# Swaps in a nanobody against ribosomal protein L11 methyltransferase

The target is ribosomal protein L11 methyltransferase from Leeuwenhoekiella, possibly just one domain of it.

Target sequence: MLLLILPNAEVFKTLEARVAALLIPSEFKIDEALKAPILLDDGKELCGEAKINTYLDSLENFTKQWYACRCDMFP

Starting nanobody: EVQLLESGGGLVQAGDSLRLSCAASGRTSSRYPMGWFRQAPGKEREFVAAISWSGGNTYYADSVKGRFTISRDNAKNTVYLQMNSLKPEDTAIYYCAALKGSYYPYYSGAGLVEYWGQGTQVTVSS

Predicted structure:
């Protein structure tokens, strides 16, 4: 489960949309006290838009490979 | 905990269309990607379609591409499967699923699905 925490929903709208397009469950929160967005992934913390976007690139690539392979579709 | 309830199944003739619905209830703060799976008698449960929470990404099994369309309405907490040009081979119990995601190469054996629906029968006669 991903948790995305944003300082401002309008400013970081693209980041929220990017997380919502993943095939990974997510939760979303606004915290106006933050100076930068935070993404939490099962104990992994990524702070700042640049680091979050790099991490999302990797998640998108894993999802594409997984669906192409279909190795765990039949548990 | 999320509960999933499918509806819209039934008996139809080959070439007909059906629309399945899946109503989600329970924990609503979590944004789940959703899927449809099916199980024909004597066969393993197979993937049919998946949709991201935003609806921006959809995926289909090759056997249903061009015939089936997954969609969702988050205001109603409902996912749909539009099934067109139905064939006898589409006969199965159809299950709605809330997906937990999988990170390749971190294959877990736990599979894609966190919550299953109870299923709805679709029967396509020749």
């Amino acid at each position: 489960m991903l948790l995305l925490i944003l300082p401002n929903a309008e400013v970081f709208k693209t980041l929220e949309a990017r997380v919502a397009a993943l095939l990974i469950p997510s939760e979303f929160k606004i915290d106006e006290a933050l100076k930068a967005p935070i993404l939490l992934d099962d104990g992994k913390e990524l702070c700042g838009e640049a680091k979050i976007n790099t991490y999302l690139d990797s998640l998108e690539n894993f999802t594409k490979q997984w669906y192409a392979c279909r190795c765990d579709m039949f548990p | 905990e999320v509960q999933l309830l499918e509806s819209g199944g039934g008996l139809v003739q080959a070439g007909d269309s059906l629309r399945l619905s899946c109503a989600a209830s329970g924990r609503t703060s979590s944004r789940y990607p959703m899927g449809w799976f099916r199980q024909a008698p004597g066969k393993e449960r197979e993937f049919v379609a998946a949709i991201s929470w935003s609806g921006g990404n959809t995926y289909y099994a090759d056997s249903v591409k061009g015939r089936f369309t997954i969609s969702r309405d988050n205001a109603k907490n409902t996912v749909y499967l539009q099934m067109n040009s139905l064939k006898p081979e589409d006969t199965a119990i159809y299950y709605c699923a809330a997906l937990k995601g999988s990170y390749y190469p971190y294959y877990s054996g736990a599979g894609l699905v966190e919550y299953w629906g109870q299923g709805t029968q679709v029967t396509v006669s020749s």

The site spans the target's Glu16 to Phe28, running from helix through loop into strand, plus Met1, Leu2, Asp41 and a helix and loop from Phe62 to Pro75. Numbering is sequential along each chain, with no antibody scheme.

However plausible, the structures and binding effects here are computed, not measured. Each mutant carries swaps in the binder and is compared with the incumbent, the best design so far.

## Threonine in place of both Tyr32 and Tyr103

Problem: Tyr32 in CDR1 rests on the target's Pro25, and Tyr103 in CDR3 on its Ile24 and Leu59. How do smaller side chains fare?

Solution: The mutant underperforms in silico. Thr32 only grazes Pro25, Thr103 meets Ile24 and Asp41, and the binder's Arg31 loses the target's Phe28. Threonine probably covers too little hydrophobic surface.

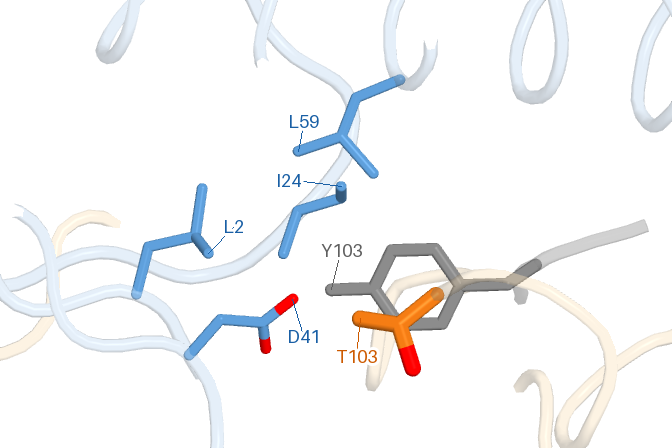
Threonine in place of Tyr103, with the old side chain gray, the new one orange and the target's Leu2, Ile24, Asp41 and Leu59 blue. Dashes in these pictures mark polar contacts in a single prediction; the discussion ignores those that don't recur across predictions.

## Aspartate in place of Ser29, phenylalanine in place of Ser102

Problem: Ser29 in CDR1 brushes the target's Ser26 and Glu27, and Ser102 in CDR3 its Trp66. What do a charge and a ring change?

Solution: The mutant ranks better and becomes the incumbent. Asp29 stays peripheral, Phe102 meets the target's Phe62 and Trp66, and the binder's Phe37 gains the target's Phe74. Aromatic packing is the likelier cause, though neither swap is tested alone.

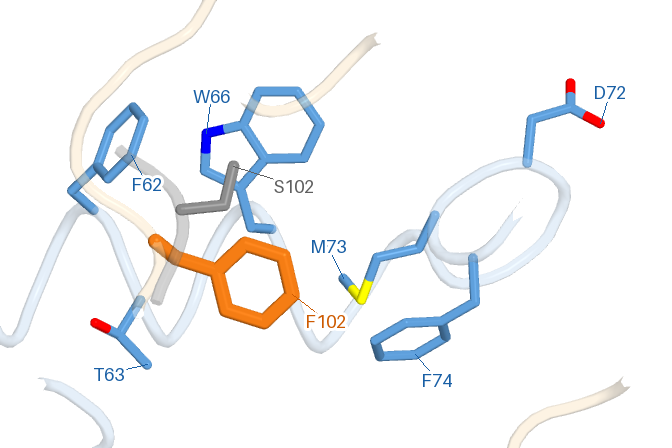
Phenylalanine in place of Ser102, near the target's Phe62 and Trp66.

## Tyrosine in place of both Asp29 and Arg31

Problem: Asp29 skims the target's Ser26 and Glu27. Arg31, also in CDR1, forms a salt bridge with its Glu16, pairs backbones with Ser26 and lies against Phe28. Do tyrosines suit these spots?

Solution: The mutant ranks far worse, with no reliable binding arrangement. Tyrosine cannot form the salt bridge, which may explain the drop.

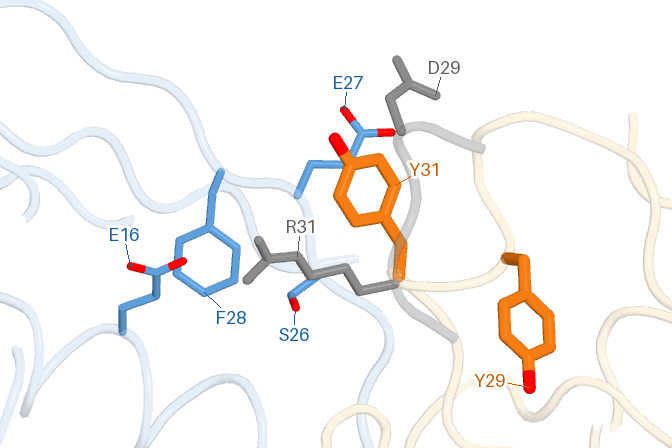
Tyrosine in place of Asp29 and Arg31, laid onto the earlier pose near the target's Glu16, Ser26, Glu27 and Phe28.

## Lysine in place of Tyr32, valine in place of Ile51

Problem: Tyr32 now covers the target's Met1 and Pro25, while Ile51 in CDR2 hardly reaches its Leu23. What follows?

Solution: The pair is predicted to be strongly deleterious, and the binder cannot be placed with confidence. A charge against nonpolar residues is more suspect than the conservative valine swap.

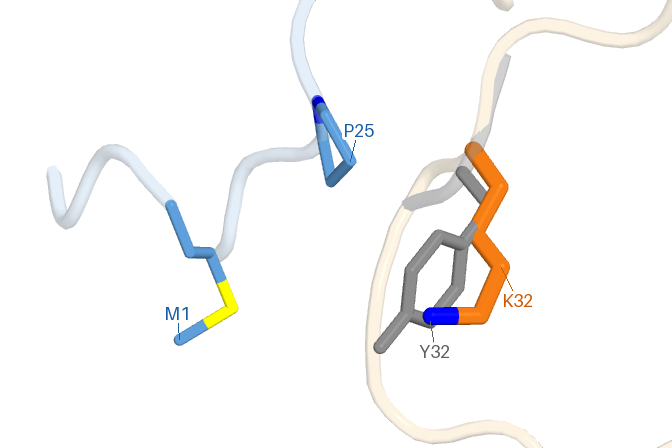
Lysine in place of Tyr32, near the target's Met1 and Pro25.

## Alanine in place of Ser30, aspartate in place of Gly56

Problem: Ser30 in CDR1 touches the target's Met1 and hydrogen-bonds to its Glu27. Gly56 in CDR2 has no steady partner. How does the mutant compare?

Solution: It outperforms the incumbent in silico and replaces it. Ala30 keeps only Met1, and Asp56 grazes the target's Ala21. The binder's Phe47, Ala50 and Tyr59 gain the target's Trp66, Leu23 and Thr63 respectively, while Phe47 loses Phe74. The swapped residues' own contacts do not explain the gain.

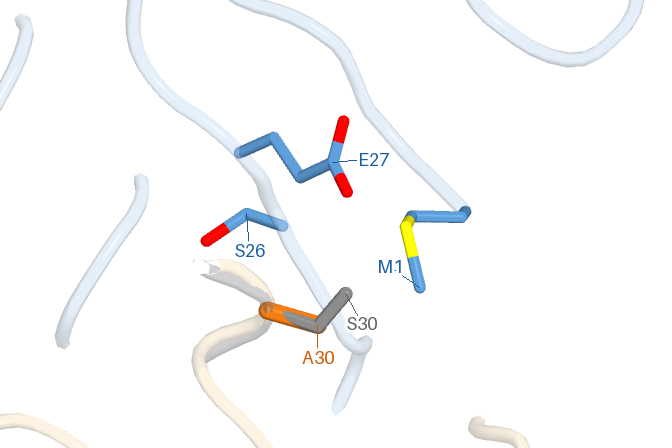
Alanine in place of Ser30, near the target's Met1, Ser26 and Glu27.

## Arginine in place of Leu99, phenylalanine in place of Tyr103

Problem: Leu99 in CDR3 brushes the target's Pro25. Tyr103 now hydrogen-bonds to the target's Met1 backbone and contacts Ile24 and Asp41. What is the effect?

Solution: The mutant ranks far worse and has no dependable placement. Either the missing hydroxyl or a long, charged side chain near the nonpolar loop could be responsible.

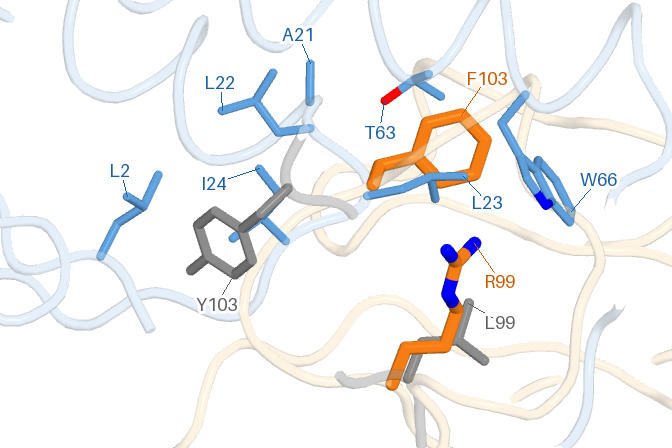
Phenylalanine in place of Tyr103 and arginine in place of Leu99, laid onto the earlier pose near the target's Leu2, Leu23 and Ile24.

## Glutamine in place of Phe102, isoleucine in place of Ala110

Problem: In CDR3, Phe102 leans on the target's Trp66 and Ala110 skims its Pro75. Where does this pair rank?

Solution: It ranks worse. Gln102 meets the target's Phe62 instead, Ile110 finds no steady partner, and the three packing contacts recently gained by the binder's Phe47, Ala50 and Tyr59 disappear. An amide is probably a poor substitute for the ring.

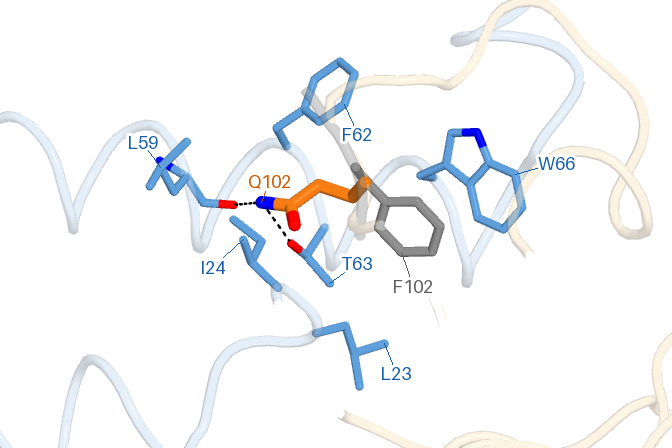
Glutamine in place of Phe102, near the target's Phe62 and Trp66.

## Tyrosine in place of Trp53, alanine in place of Tyr59

Problem: In CDR2, Trp53 lies against the target's Ala20 and pairs backbones with it. Tyr59 spans the target's Leu23, Thr63 and Tyr67. What does less bulk do?

Solution: The mutant underperforms badly in silico. Tyr53 keeps only the backbone bond, Ala59 keeps only Tyr67, and neighboring contacts loosen. Lost packing at either position could account for it.

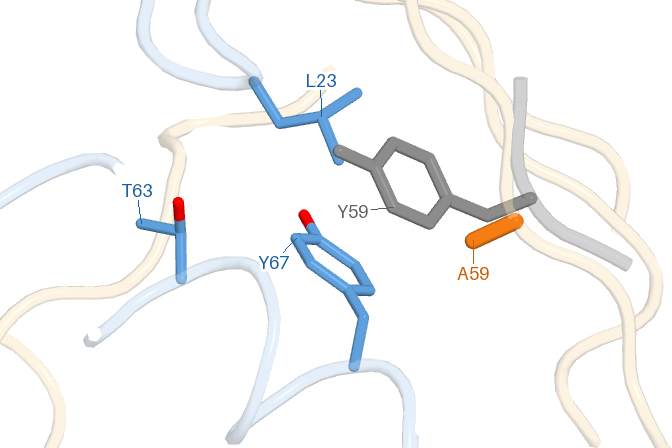
Alanine in place of Tyr59, near the target's Leu23, Thr63 and Tyr67.

## Leucine in place of both Tyr59 and Phe102

Problem: Tyr59 contacts the target's Leu23, Thr63 and Tyr67, and Phe102 its Trp66. How does leucine compare?

Solution: The prediction is strongly deleterious. The leucines retain all these partners except Thr63, but other contacts go, including a salt bridge from the binder's Asp62 to the target's Arg70. Flat shape may matter as well as hydrophobicity.

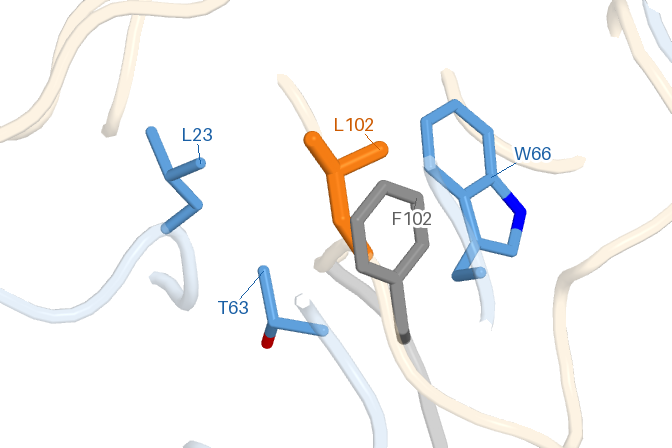
Leucine in place of Phe102, near the target's Leu23, Thr63 and Trp66.

## Alanine in place of Pro33, phenylalanine in place of Leu99

Problem: Pro33 in CDR1 sits against the target's Leu23, Ile24 and Pro25, while Leu99 just reaches Pro25. What happens when their bulk is redistributed?

Solution: The mutant ranks far worse, its position on the target uncertain. Alanine may forfeit proline's fit and rigidity, or phenylalanine may crowd the loop.

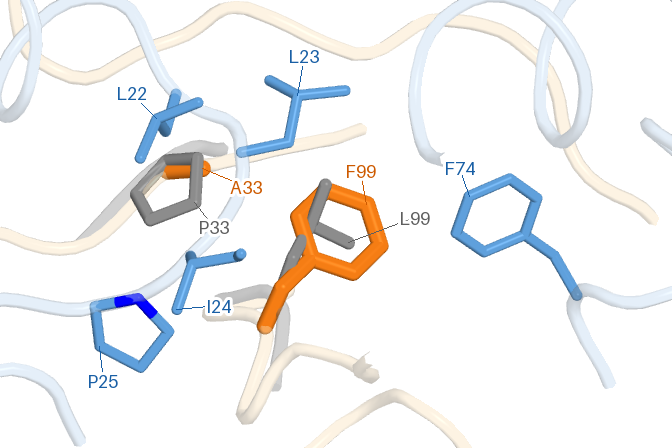
Alanine in place of Pro33 and phenylalanine in place of Leu99, near the target's Leu23, Ile24 and Pro25.

## Histidine in place of Ser54, phenylalanine in place of Gly111

Problem: Ser54 in CDR2 touches the target's Ala20, bonding to its backbone through both backbone and hydroxyl. Gly111 in CDR3 grazes the target's Phe74 and Pro75. What do two rings bring?

Solution: The pair is predicted to be neutral, so the incumbent stays. His54 keeps the backbone pairing and adds the target's Ala17. Phe111 meets its Leu23, Trp66 and Met73 and pairs backbones with Asp72. However, the binder's Phe102 and Leu112 lose Trp66, so gains and losses may cancel.

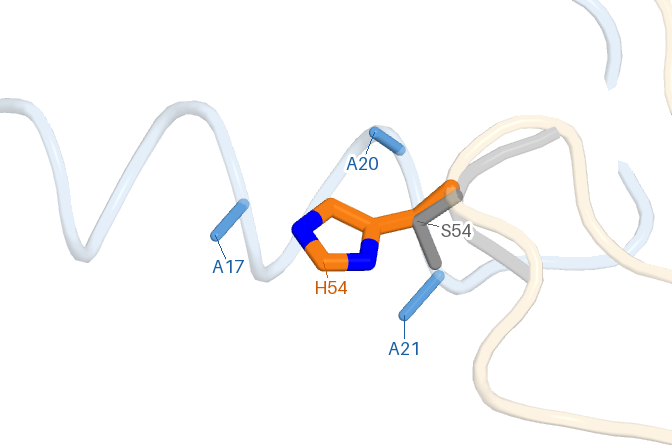
Histidine in place of Ser54, near the target's Ala17, Ala20 and Ala21.

## Tyrosine in place of Ala30, isoleucine in place of Leu99

Problem: Ala30 touches the target's Met1, and Leu99 brushes its Pro25. Does the ranking move?

Solution: It stays about the same, and the incumbent remains. Tyr30 adds the target's Glu27, which loses its salt bridge with the binder's Arg27. Ile99 skims the target's Leu23 and Pro25, plausibly tolerated because it resembles leucine.

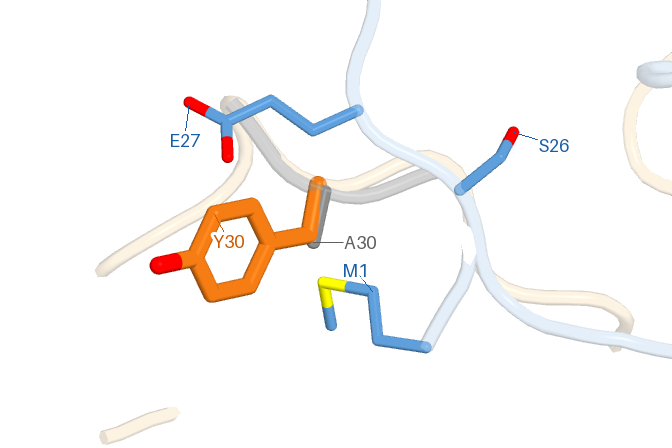
Tyrosine in place of Ala30, near the target's Met1, Ser26 and Glu27.

## Serine in place of Ala50, asparagine in place of Phe102

Problem: Ala50 in CDR2 rests on the target's Leu23, and Phe102 on its Trp66. How do polar side chains fare?

Solution: In silico, the mutant underperforms by a wide margin. Ser50 hydrogen-bonds to the target's Tyr67 and Asn102 to its Thr63, but the binder shifts and loses framework bonds to Tyr67. The new bonds apparently cannot repay the lost packing.

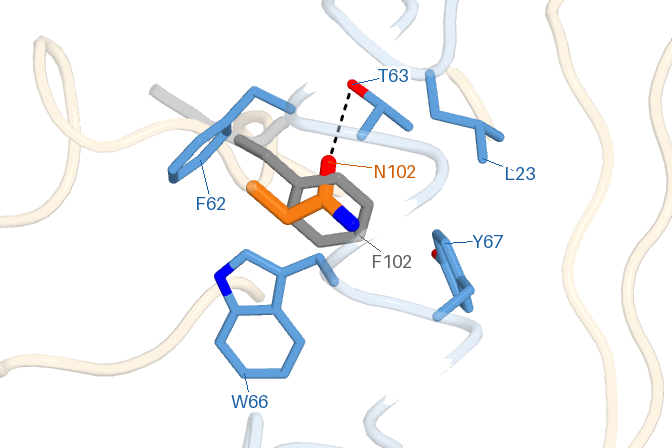
Asparagine in place of Phe102, near the target's Thr63 and Trp66.

## Tryptophan in place of Phe102, valine in place of Leu112

Problem: Phe102 and Leu112, both in CDR3, share the target's Trp66, and Leu112 also meets its Met73. What comes of enlarging one and shortening the other?

Solution: The mutant ranks far worse, with no trustworthy docking. Tryptophan may be too large, or valine too short.

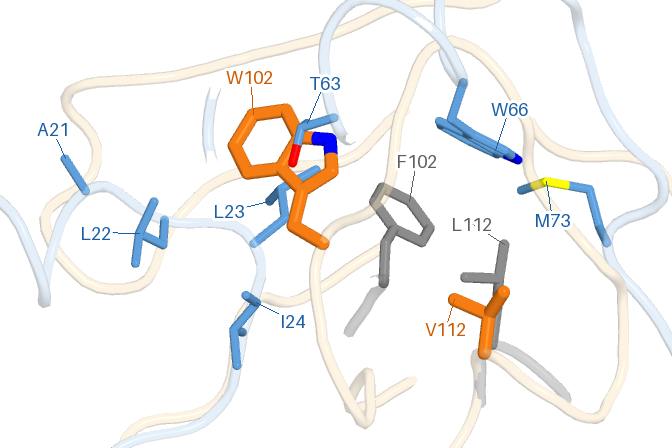
Tryptophan in place of Phe102 and valine in place of Leu112, laid onto the earlier pose near the target's Trp66 and Met73.

## Isoleucine in place of both Arg31 and Ser54

Problem: Arg31 engages the target's Glu16, Ser26 and Phe28, and Ser54 bonds to its Ala20. How do branched, nonpolar side chains compare?

Solution: They are predicted to be strongly deleterious, leaving the placement unresolved. Since histidine is tolerated at position 54, the lost salt bridge is the likelier cause, although Ile54 could also fit poorly.

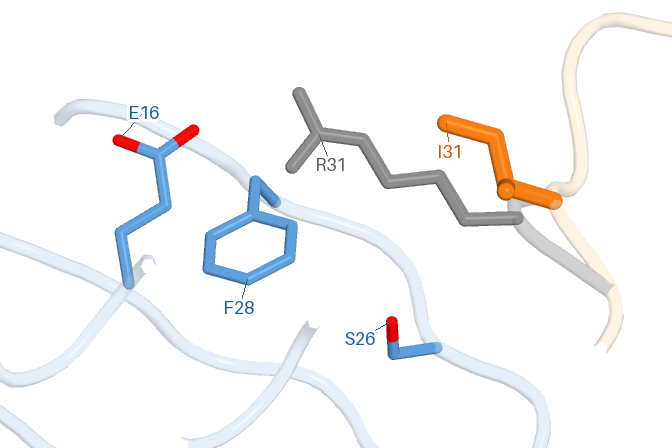
Isoleucine in place of Arg31, laid onto the earlier pose near the target's Glu16, Ser26 and Phe28.

## Valine in place of Trp53, asparagine in place of Leu99

Problem: Trp53 covers and pairs backbones with the target's Ala20, while Leu99 grazes its Pro25. What is the result?

Solution: The mutant ranks far worse, and no convincing arrangement emerges. Both swaps remove hydrophobic bulk, and either may be responsible.

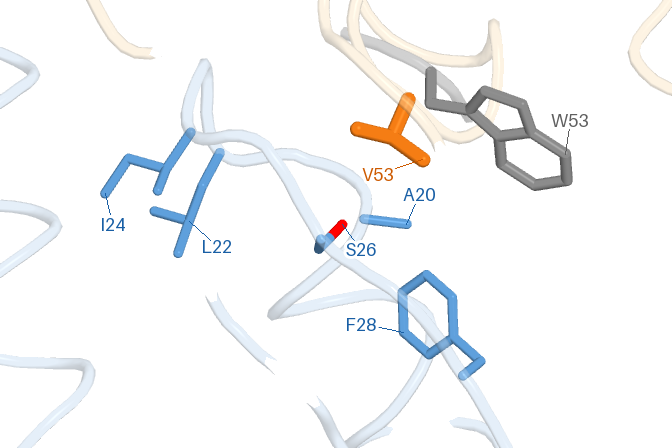
Valine in place of Trp53, near the target's Ala20, Ile24 and Phe28.

## The best design

The last incumbent carries Asp29, Ala30, Asp56 and Phe102. It ranks far better than the start, with a moderately confident predicted interface.

Its sequence: EVQLLESGGGLVQAGDSLRLSCAASGRTDARYPMGWFRQAPGKEREFVAAISWSGDNTYYADSVKGRFTISRDNAKNTVYLQMNSLKPEDTAIYYCAALKGFYYPYYSGAGLVEYWGQGTQVTVSS

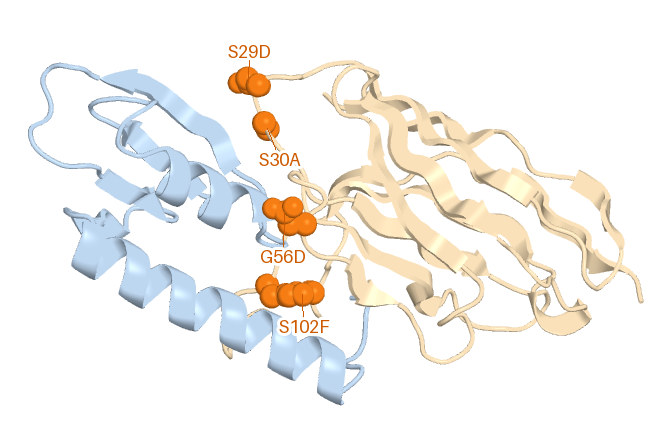
The whole complex, with the target pale blue, the binder pale orange and side chains that differ from the start as orange spheres.

## What this target wants

Because the swaps come in pairs, individual preferences are inferred. The predictions favor hydrophobic cover of the target's Leu23 to Pro25 and Trp66, supplied by the binder's Tyr32, Pro33, Phe47, Ala50, Tyr59, Phe102, Tyr103 and Leu112. They also favor the binder's Arg31 opposite the target's Glu16, and its Trp53 and Ser54 along the target's Ala20 backbone.

On the binder, position 102 does best with phenylalanine and position 99 with leucine or isoleucine, while 30, 54 and 111 allow some variety. The predictions argue against removing Arg31's charge, shrinking the interface's aromatic residues, or putting charged or polar side chains against the hydrophobic patch.